# Minibinder design against a PepSY-like domain-containing protein

A site made of short strands and loops asks a binder to do two things at once: cover nonpolar surface, and find partners for the polar groups that lose water in the process. This site, on a PepSY-like domain-containing protein from Corallibacter sp., placed aromatic rings, threonine hydroxyls, open backbone and charges of both signs close together.

Target sequence: MKKQVLIFAATICIAISGQSQDLAQNQVPSVILNTFNNSFPKASDIEWEMDGVLYNVDFEIGWNTDHEIWYNSQGVLVRHKEDITKDELPKVVMNRLKANFKGYAIDDIERMTDEDKISYKIELNTFTRQDLDVIIDQQGNLISKMLD

Starting minibinder sequence: STKDELQSILNELKGIVKEVKKEVAEGDKDKDAIRKKLVSQLKDILIRAAKAHPSMEKYLEKFLKTAHLFDLEQLIDEGEDLIEVLEKIKNSQ

The two are predicted to dock like this:
Amino acid sequence: MKKQVLIFAATICIAISGQSQDLAQNQVPSVILNTFNNSFPKASDIEWEMDGVLYNVDFEIGWNTDHEIWYNSQGVLVRHKEDITKDELPKVVMNRLKANFKGYAIDDIERMTDEDKISYKIELNTFTRQDLDVIIDQQGNLISKMLD
Amino acid sequence: STKDELQSILNELKGIVKEVKKEVAEGDKDKDAIRKKLVSQLKDILIRAAKAHPSMEKYLEKFLKTAHLFDLEQLIDEGEDLIEVLEKIKNSQ
């Protein structure tokens, strides 16, 4: 009786939380495909999926530049994530890292553009303590700090 | 004993960090040369520590993968943190 309720609840949660849907290219609206192909004619390793009501595309440009874009159903770009180098970080962000995260080295950096708002997800590495993932906005404000 | 070996390693590491801080404070030293020397010294410390106590193997592995990411100031800070790690392990022996 009580065991059956737990199993049922767990099954429902797994099914709901696992909702993402890979898309073949012919399942993506033409307006989105045309916008994407015009913007990124050199894209490779292209993978499409639904993310809620948005169309998500994961792709590469050149050697090791990963990109993710979210389009709405009208083909408007609403979010863009891209890998960047440490030299591309604003000084105010770098100063925040030096002030608040001494002893950590910067590894991977991802720039997220959400409409006109920019933030940076930065992987911070150490060999003596637990690694951190931080999100800092373009004004240098710490938005999120997560153990990795 | 494991405790005696860890104490010997700890004493050497403290000396290394103290000497590097002194070299940086002198102000006209070649920081890249100091950094390269410190990387080699930390590697040797971690190799000895991993032989003395298995829990140190993960620190050596992580150091070998990440050492190139650290500048001199960061390596000094990590050396101080490593002192605390070794103190904790030694005191548990």

Structures and changes in binding alike were predicted, and none was measured. A script chose the substitutions and made each variant from the best design so far, called the template. All substitutions were in the 93-residue binder, and every residue numbered 98 or higher belongs to the target.

## Helices 3 and 4 along the strands and loops

Q74N was strongly favored by the calculation and became the template. In helix 4, Q74 had formed a hydrogen bond to the backbone of target Y104, whereas the shorter asparagine only grazed G103, Y104 and A105. A shorter side chain may have been easier to accommodate there, but the contacts did not explain so large a gain.

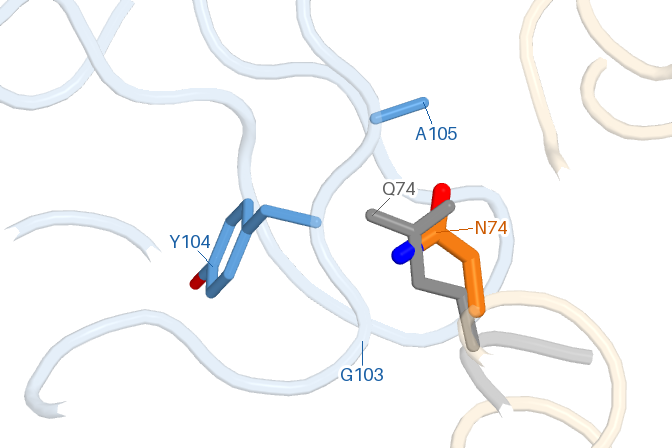
Q74N beside target G103, Y104 and A105, with the old side chain in gray, the new one in orange and target residues in blue. The close-ups each come from a single predicted structure, whose polar contacts are dashed; the description keeps to bonds found in a majority of the models.

L69H gave much lower predicted affinity, and leucine stayed. From helix 3, L69 had rested against the target strand residues D107 and N125, while the histidine could not be placed with confidence. A rigid, polar ring may have been a poor substitute for an aliphatic side chain, though the uncertain geometry left the cause open.

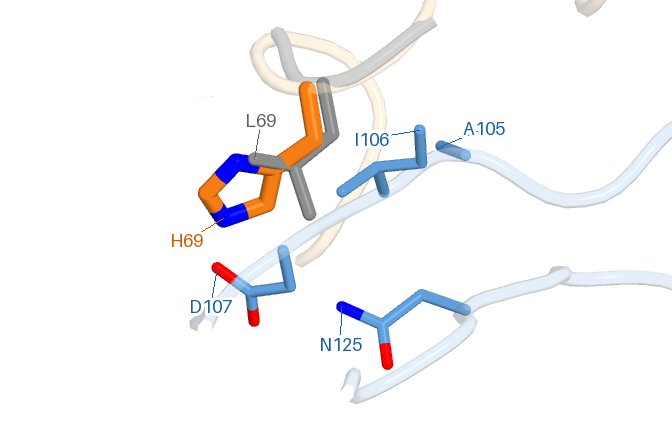
L69H with target A105, I106, D107 and N125.

The calculation disfavored L82V, which was dropped. This helix 4 leucine had lain against target T128, and valine met F127 instead. Binder E78 also lost its packing against T128, although D81 gained a hydrogen bond to it. The shorter, branched side chain probably covered the threonine less well.

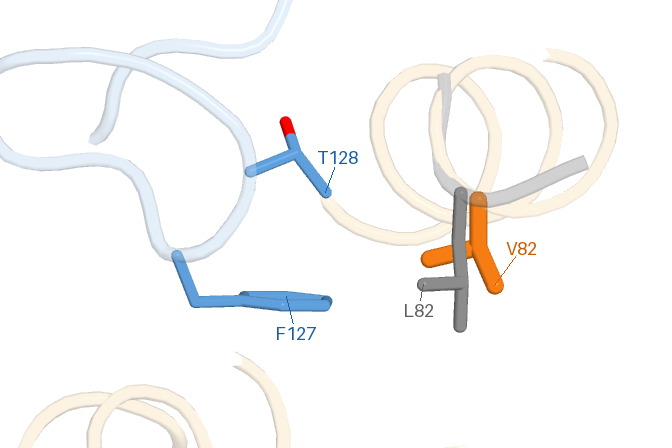
L82V with target F127 and T128.

With D77F, predicted affinity was higher, and the substitution joined N74 in the template. The helix 4 aspartate had touched only target G103, but the ring reached K102 as well, plausibly offering a nonpolar face to the lysine's methylene chain. Elsewhere, binder T66 met N125, F70 met Y104, and N74 gained a hydrogen bond to the G103 backbone, so the benefit may have extended beyond the ring.

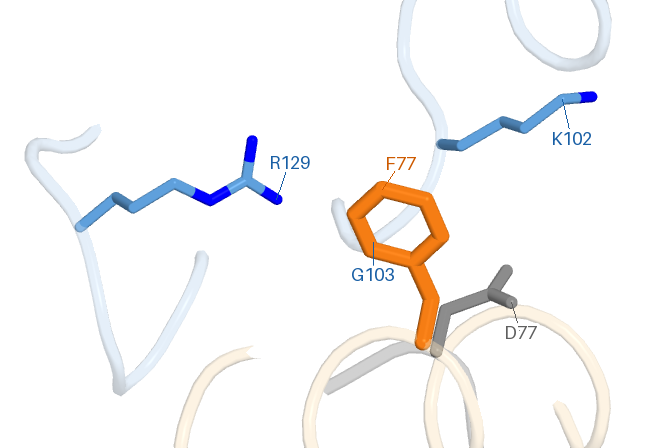
D77F with target K102, G103 and R129.

## Polar contacts around the target loops

K62R left predicted affinity about the same and was not adopted. In helix 3, K62 had hydrogen-bonded to the backbone of target T126, leaned against F127 and formed a salt bridge with D131. Arginine did all of this and added a bond to the R129 backbone. Either long, positive side chain apparently met the needs of the position.

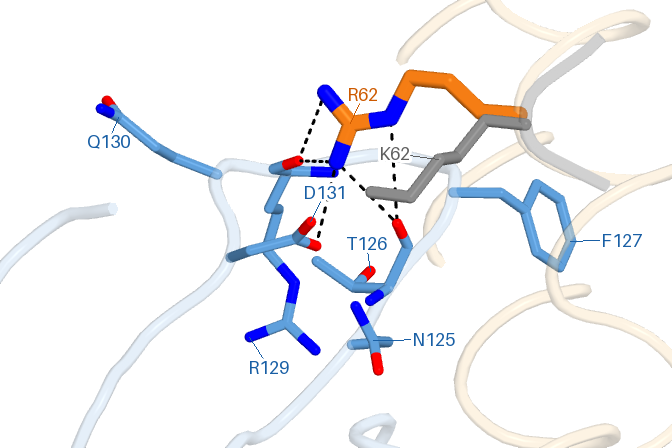
K62R with target T126, F127, R129 and D131.

E78F was strongly disfavored by the calculation. From helix 4, E78 had nestled among target G103, T126, F127 and T128. It formed hydrogen bonds to the threonine side chains and to the backbone of F127 and T128, plus a salt bridge with R129. Phenylalanine still touched F127 and T128 but could make none of these polar interactions, probably leaving the loop's donors without a partner. New contacts from binder Y59 and V85 came with losses at L46 and T66, and the template kept its glutamate.

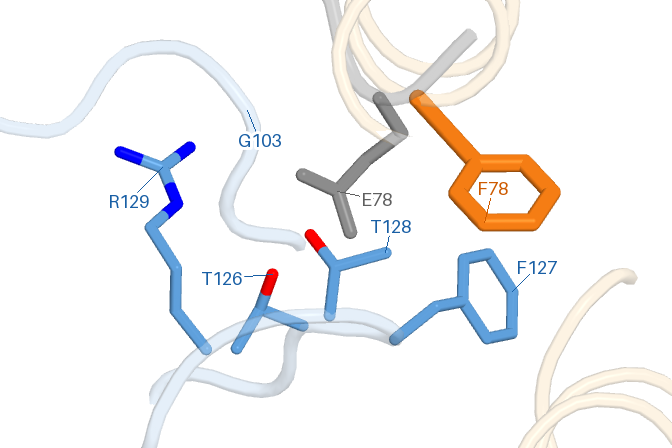
E78F with target G103, T126, F127, T128 and R129.

The calculation was indifferent to N74D, so asparagine remained. Aspartate kept the contact and backbone hydrogen bond with target G103 but lost the bond to the Y104 backbone. Both it and binder D71 gained salt bridges with K98. These charge pairs may only have offset the lost bond and the cost of taking a carboxylate partly out of water.

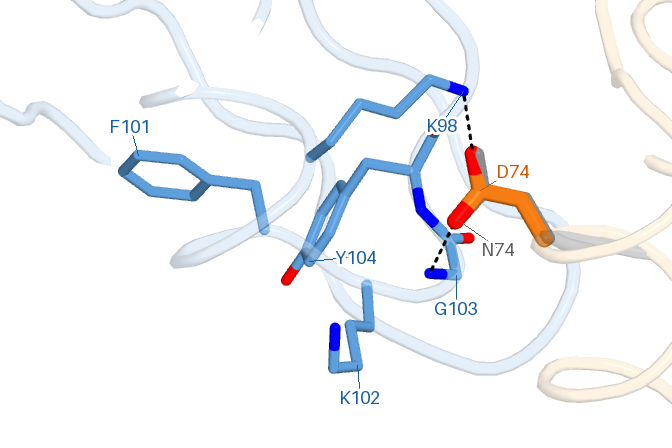
N74D with target K98, G103 and Y104.

Predicted affinity was far lower for E78L, which was discarded. Leucine fitted against target G103, F127 and T128, but the glutamate's hydrogen bonds and salt bridge were gone. Among other shifts, binder T66 lost N125 and L69 traded D107 for A105. As with phenylalanine, nonpolar contact seemed unable to replace the polar network.

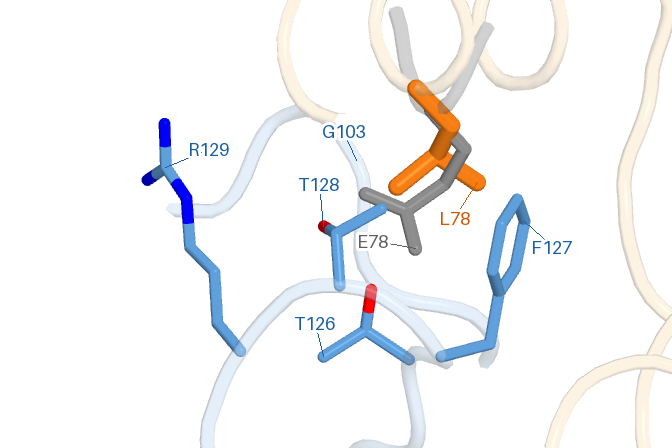
E78L with target G103, T126, F127, T128 and R129.

F77V+E78R was heavily disfavored and was not carried forward. Valine kept the contact with target G103 but did not reach K102. Arginine hydrogen-bonded to the T126 and T128 side chains and the G103 backbone, yet it lost the bonds to the F127 and T128 backbone and brought a positive charge close to R129. The charge reversal was a plausible cause, but its effect could not be separated from removal of the ring at position 77.

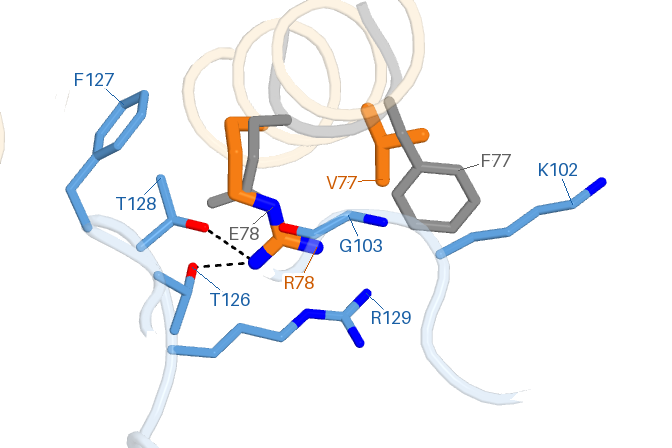
F77V+E78R with target K102, G103, T126, F127, T128 and R129.

For K62R+F77D, predicted affinity was lower, and the template stood. R62 again added a bond to the backbone of target R129. D77 touched K102 and G103 and formed a salt bridge with the lysine, but binder F70 lost Y104 and N74 lost its bond to G103. Because K62R alone had been neutral on this template, the decline pointed to F77D: an aromatic ring seemed to serve better here than a complementary charge.

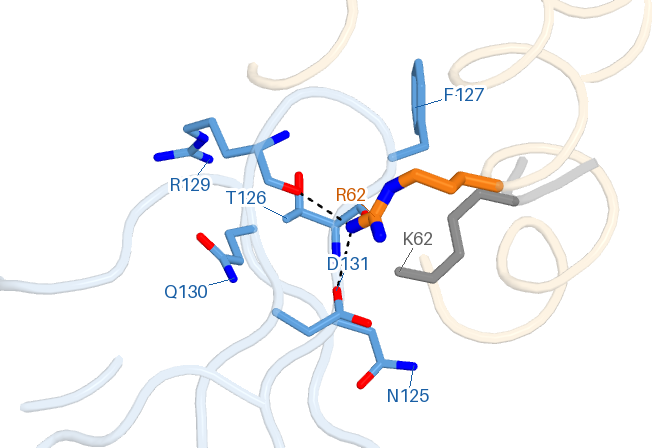
K62R with target N125, T126, F127, R129 and D131.

E78D lowered predicted affinity sharply and was set aside. Aspartate, one methylene shorter, retained the salt bridge with target R129 and contact with G103 and F127, but made none of the glutamate's hydrogen bonds to T126, F127 or T128. Binder N74 also lost its bond to G103. Negative charge alone thus appeared insufficient, and the carboxylate probably needed glutamate's length to reach the loop's donors.

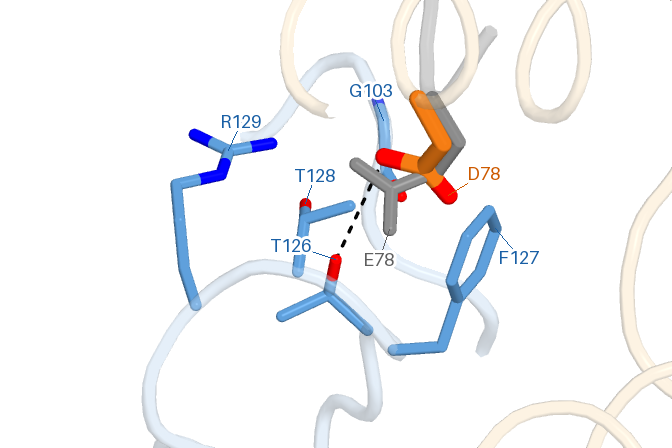
E78D with target G103, T126, F127, T128 and R129.

## Packing around target F127, T128 and K102

Y59R was neither favored nor disfavored, and tyrosine was retained. The helix 3 ring had sat against target T128, whereas arginine only brushed F127 and T128. Binder K62 gained contact and a hydrogen bond with N125, while F70 lost Y104. Either the tyrosine contributed little or these changes balanced out.

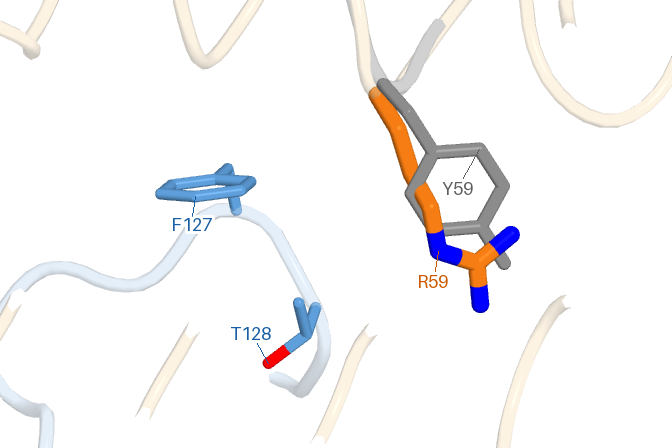
Y59R with target F127 and T128.

Predicted affinity held about level with D81R+L82Y, and the pair was not kept. In helix 4, D81 had touched target T128 and formed a salt bridge with R129. Arginine contacted both and hydrogen-bonded to T128, but set like charges side by side. Tyrosine at position 82 kept the leucine's contact with T128 and added F127. Gains may have cancelled losses, although the salt bridge was evidently dispensable in this combination.

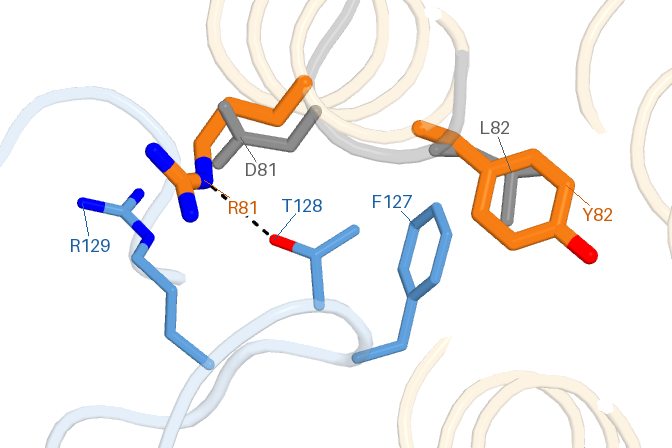
D81R+L82Y with target F127, T128 and R129.

F70Y made no appreciable difference to predicted affinity, and the template was unchanged. From a binder loop, F70 had lain against target Y104, A105, T126 and F127. Tyrosine kept A105 and F127 and added a hydrogen bond to the F127 backbone, while binder E78 lost its bond to the T128 backbone. The hydroxyl seemed to exchange interactions without a net gain.

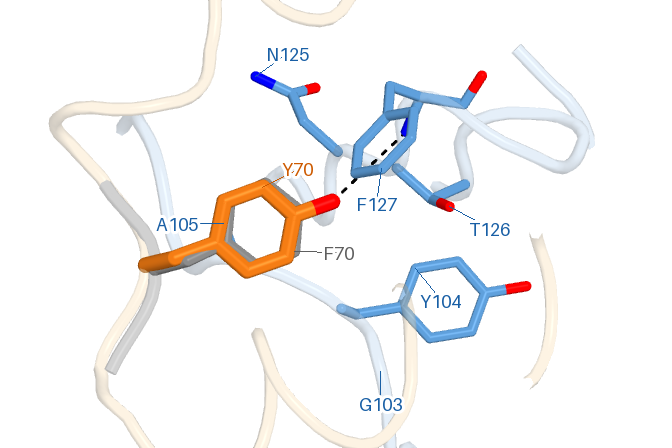
F70Y with target Y104, A105, T126 and F127.

T66I+D81Y was favored by the calculation, and both substitutions entered the template. In helix 3, T66 had touched only target N125, and isoleucine extended that contact to T126 and F127. Y81 gave up the aspartate's salt bridge and lay against T128 and R129. Binder F70 lost T126, F77 lost G103, and N74 lost its bond to Y104. Broader nonpolar coverage of the loop plausibly outweighed these losses, but neither substitution was tested alone.

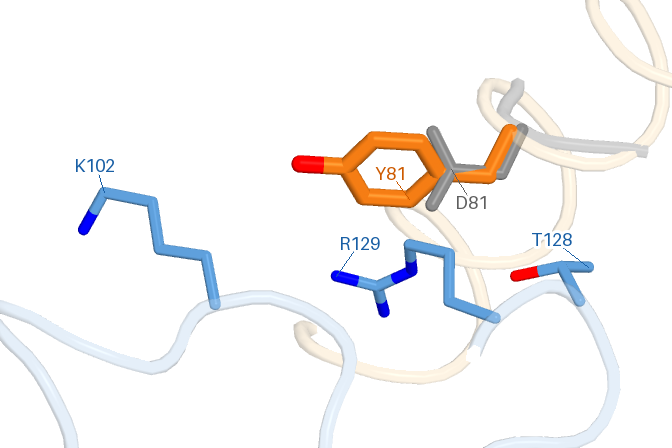
D81Y with target K102, T128 and R129.

With F63I+F77Y, predicted affinity was essentially unchanged, and neither was taken up. Isoleucine in helix 3 preserved the contact of F63 with target F127, and tyrosine met K102 as F77 had. Binder L75 also came against F127. Both replacements appeared to conserve what mattered, a hydrophobic group at position 63 and a ring at position 77.

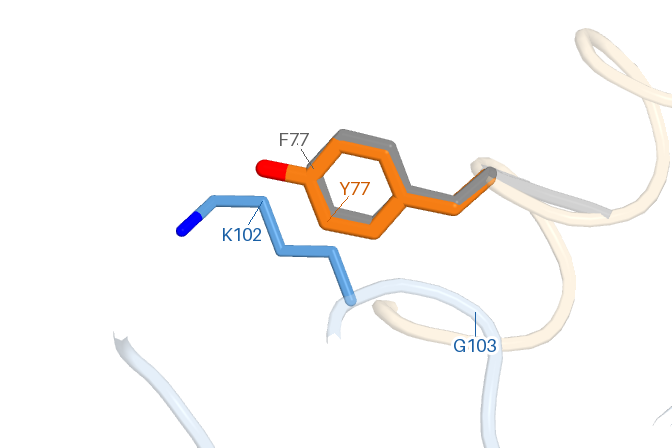
F77Y with target K102 and G103.

F70Y, now made on the template carrying I66 and Y81, was again neutral in the calculation, so phenylalanine stayed. Tyrosine kept the contacts with target Y104, A105 and F127 and added the hydrogen bond to the F127 backbone, while binder L82 shifted from T128 to F127. The new bond may have done little more than repay the cost of desolvating the hydroxyl.

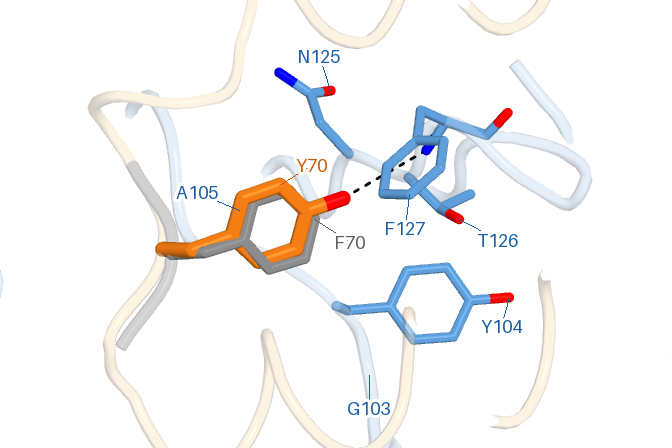
F70Y with target Y104, A105, N125 and F127.

## The whole interface

The best design was Q74N+D77F+T66I+D81Y. Its predicted affinity was far higher than that of the starting design, and its interface was modelled with confidence.

Final minibinder sequence: STKDELQSILNELKGIVKEVKKEVAEGDKDKDAIRKKLVSQLKDILIRAAKAHPSMEKYLEKFLKIAHLFDLENLIFEGEYLIEVLEKIKNSQ

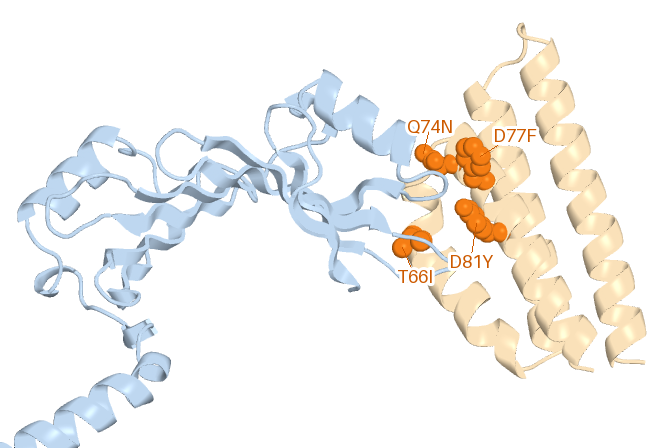
The final complex, with the target in pale blue, the binder in pale orange and side chains that differ from the start as orange spheres.

The predictions favored a binder that met the target loop from T126 to R129 with a glutamate surrounded by largely nonpolar side chains. In the best design, E78 hydrogen-bonded to T126, T128 and the F127 backbone and paired with R129. Binder L46, F63, I66 and F70 gathered around target F127, while Y59, Y81 and L82 covered T128, with I66 and Y81 supported only as a pair. A long, positive side chain at position 62 suited target D131. Along the neighboring loop, the calculation preferred a short polar residue at position 74, asparagine or aspartate, and an aromatic ring at position 77 against target K102.

Above all, the predictions argued against replacing E78, whether with a nonpolar side chain or a shorter acid, and the variant carrying arginine there also fared far worse. They disfavored histidine in place of L69, valine in place of L82 and aspartate at position 77 as well. Extra hydrogen bonds or salt bridges at positions 62, 70 and 74 were tolerated but brought no predicted gain.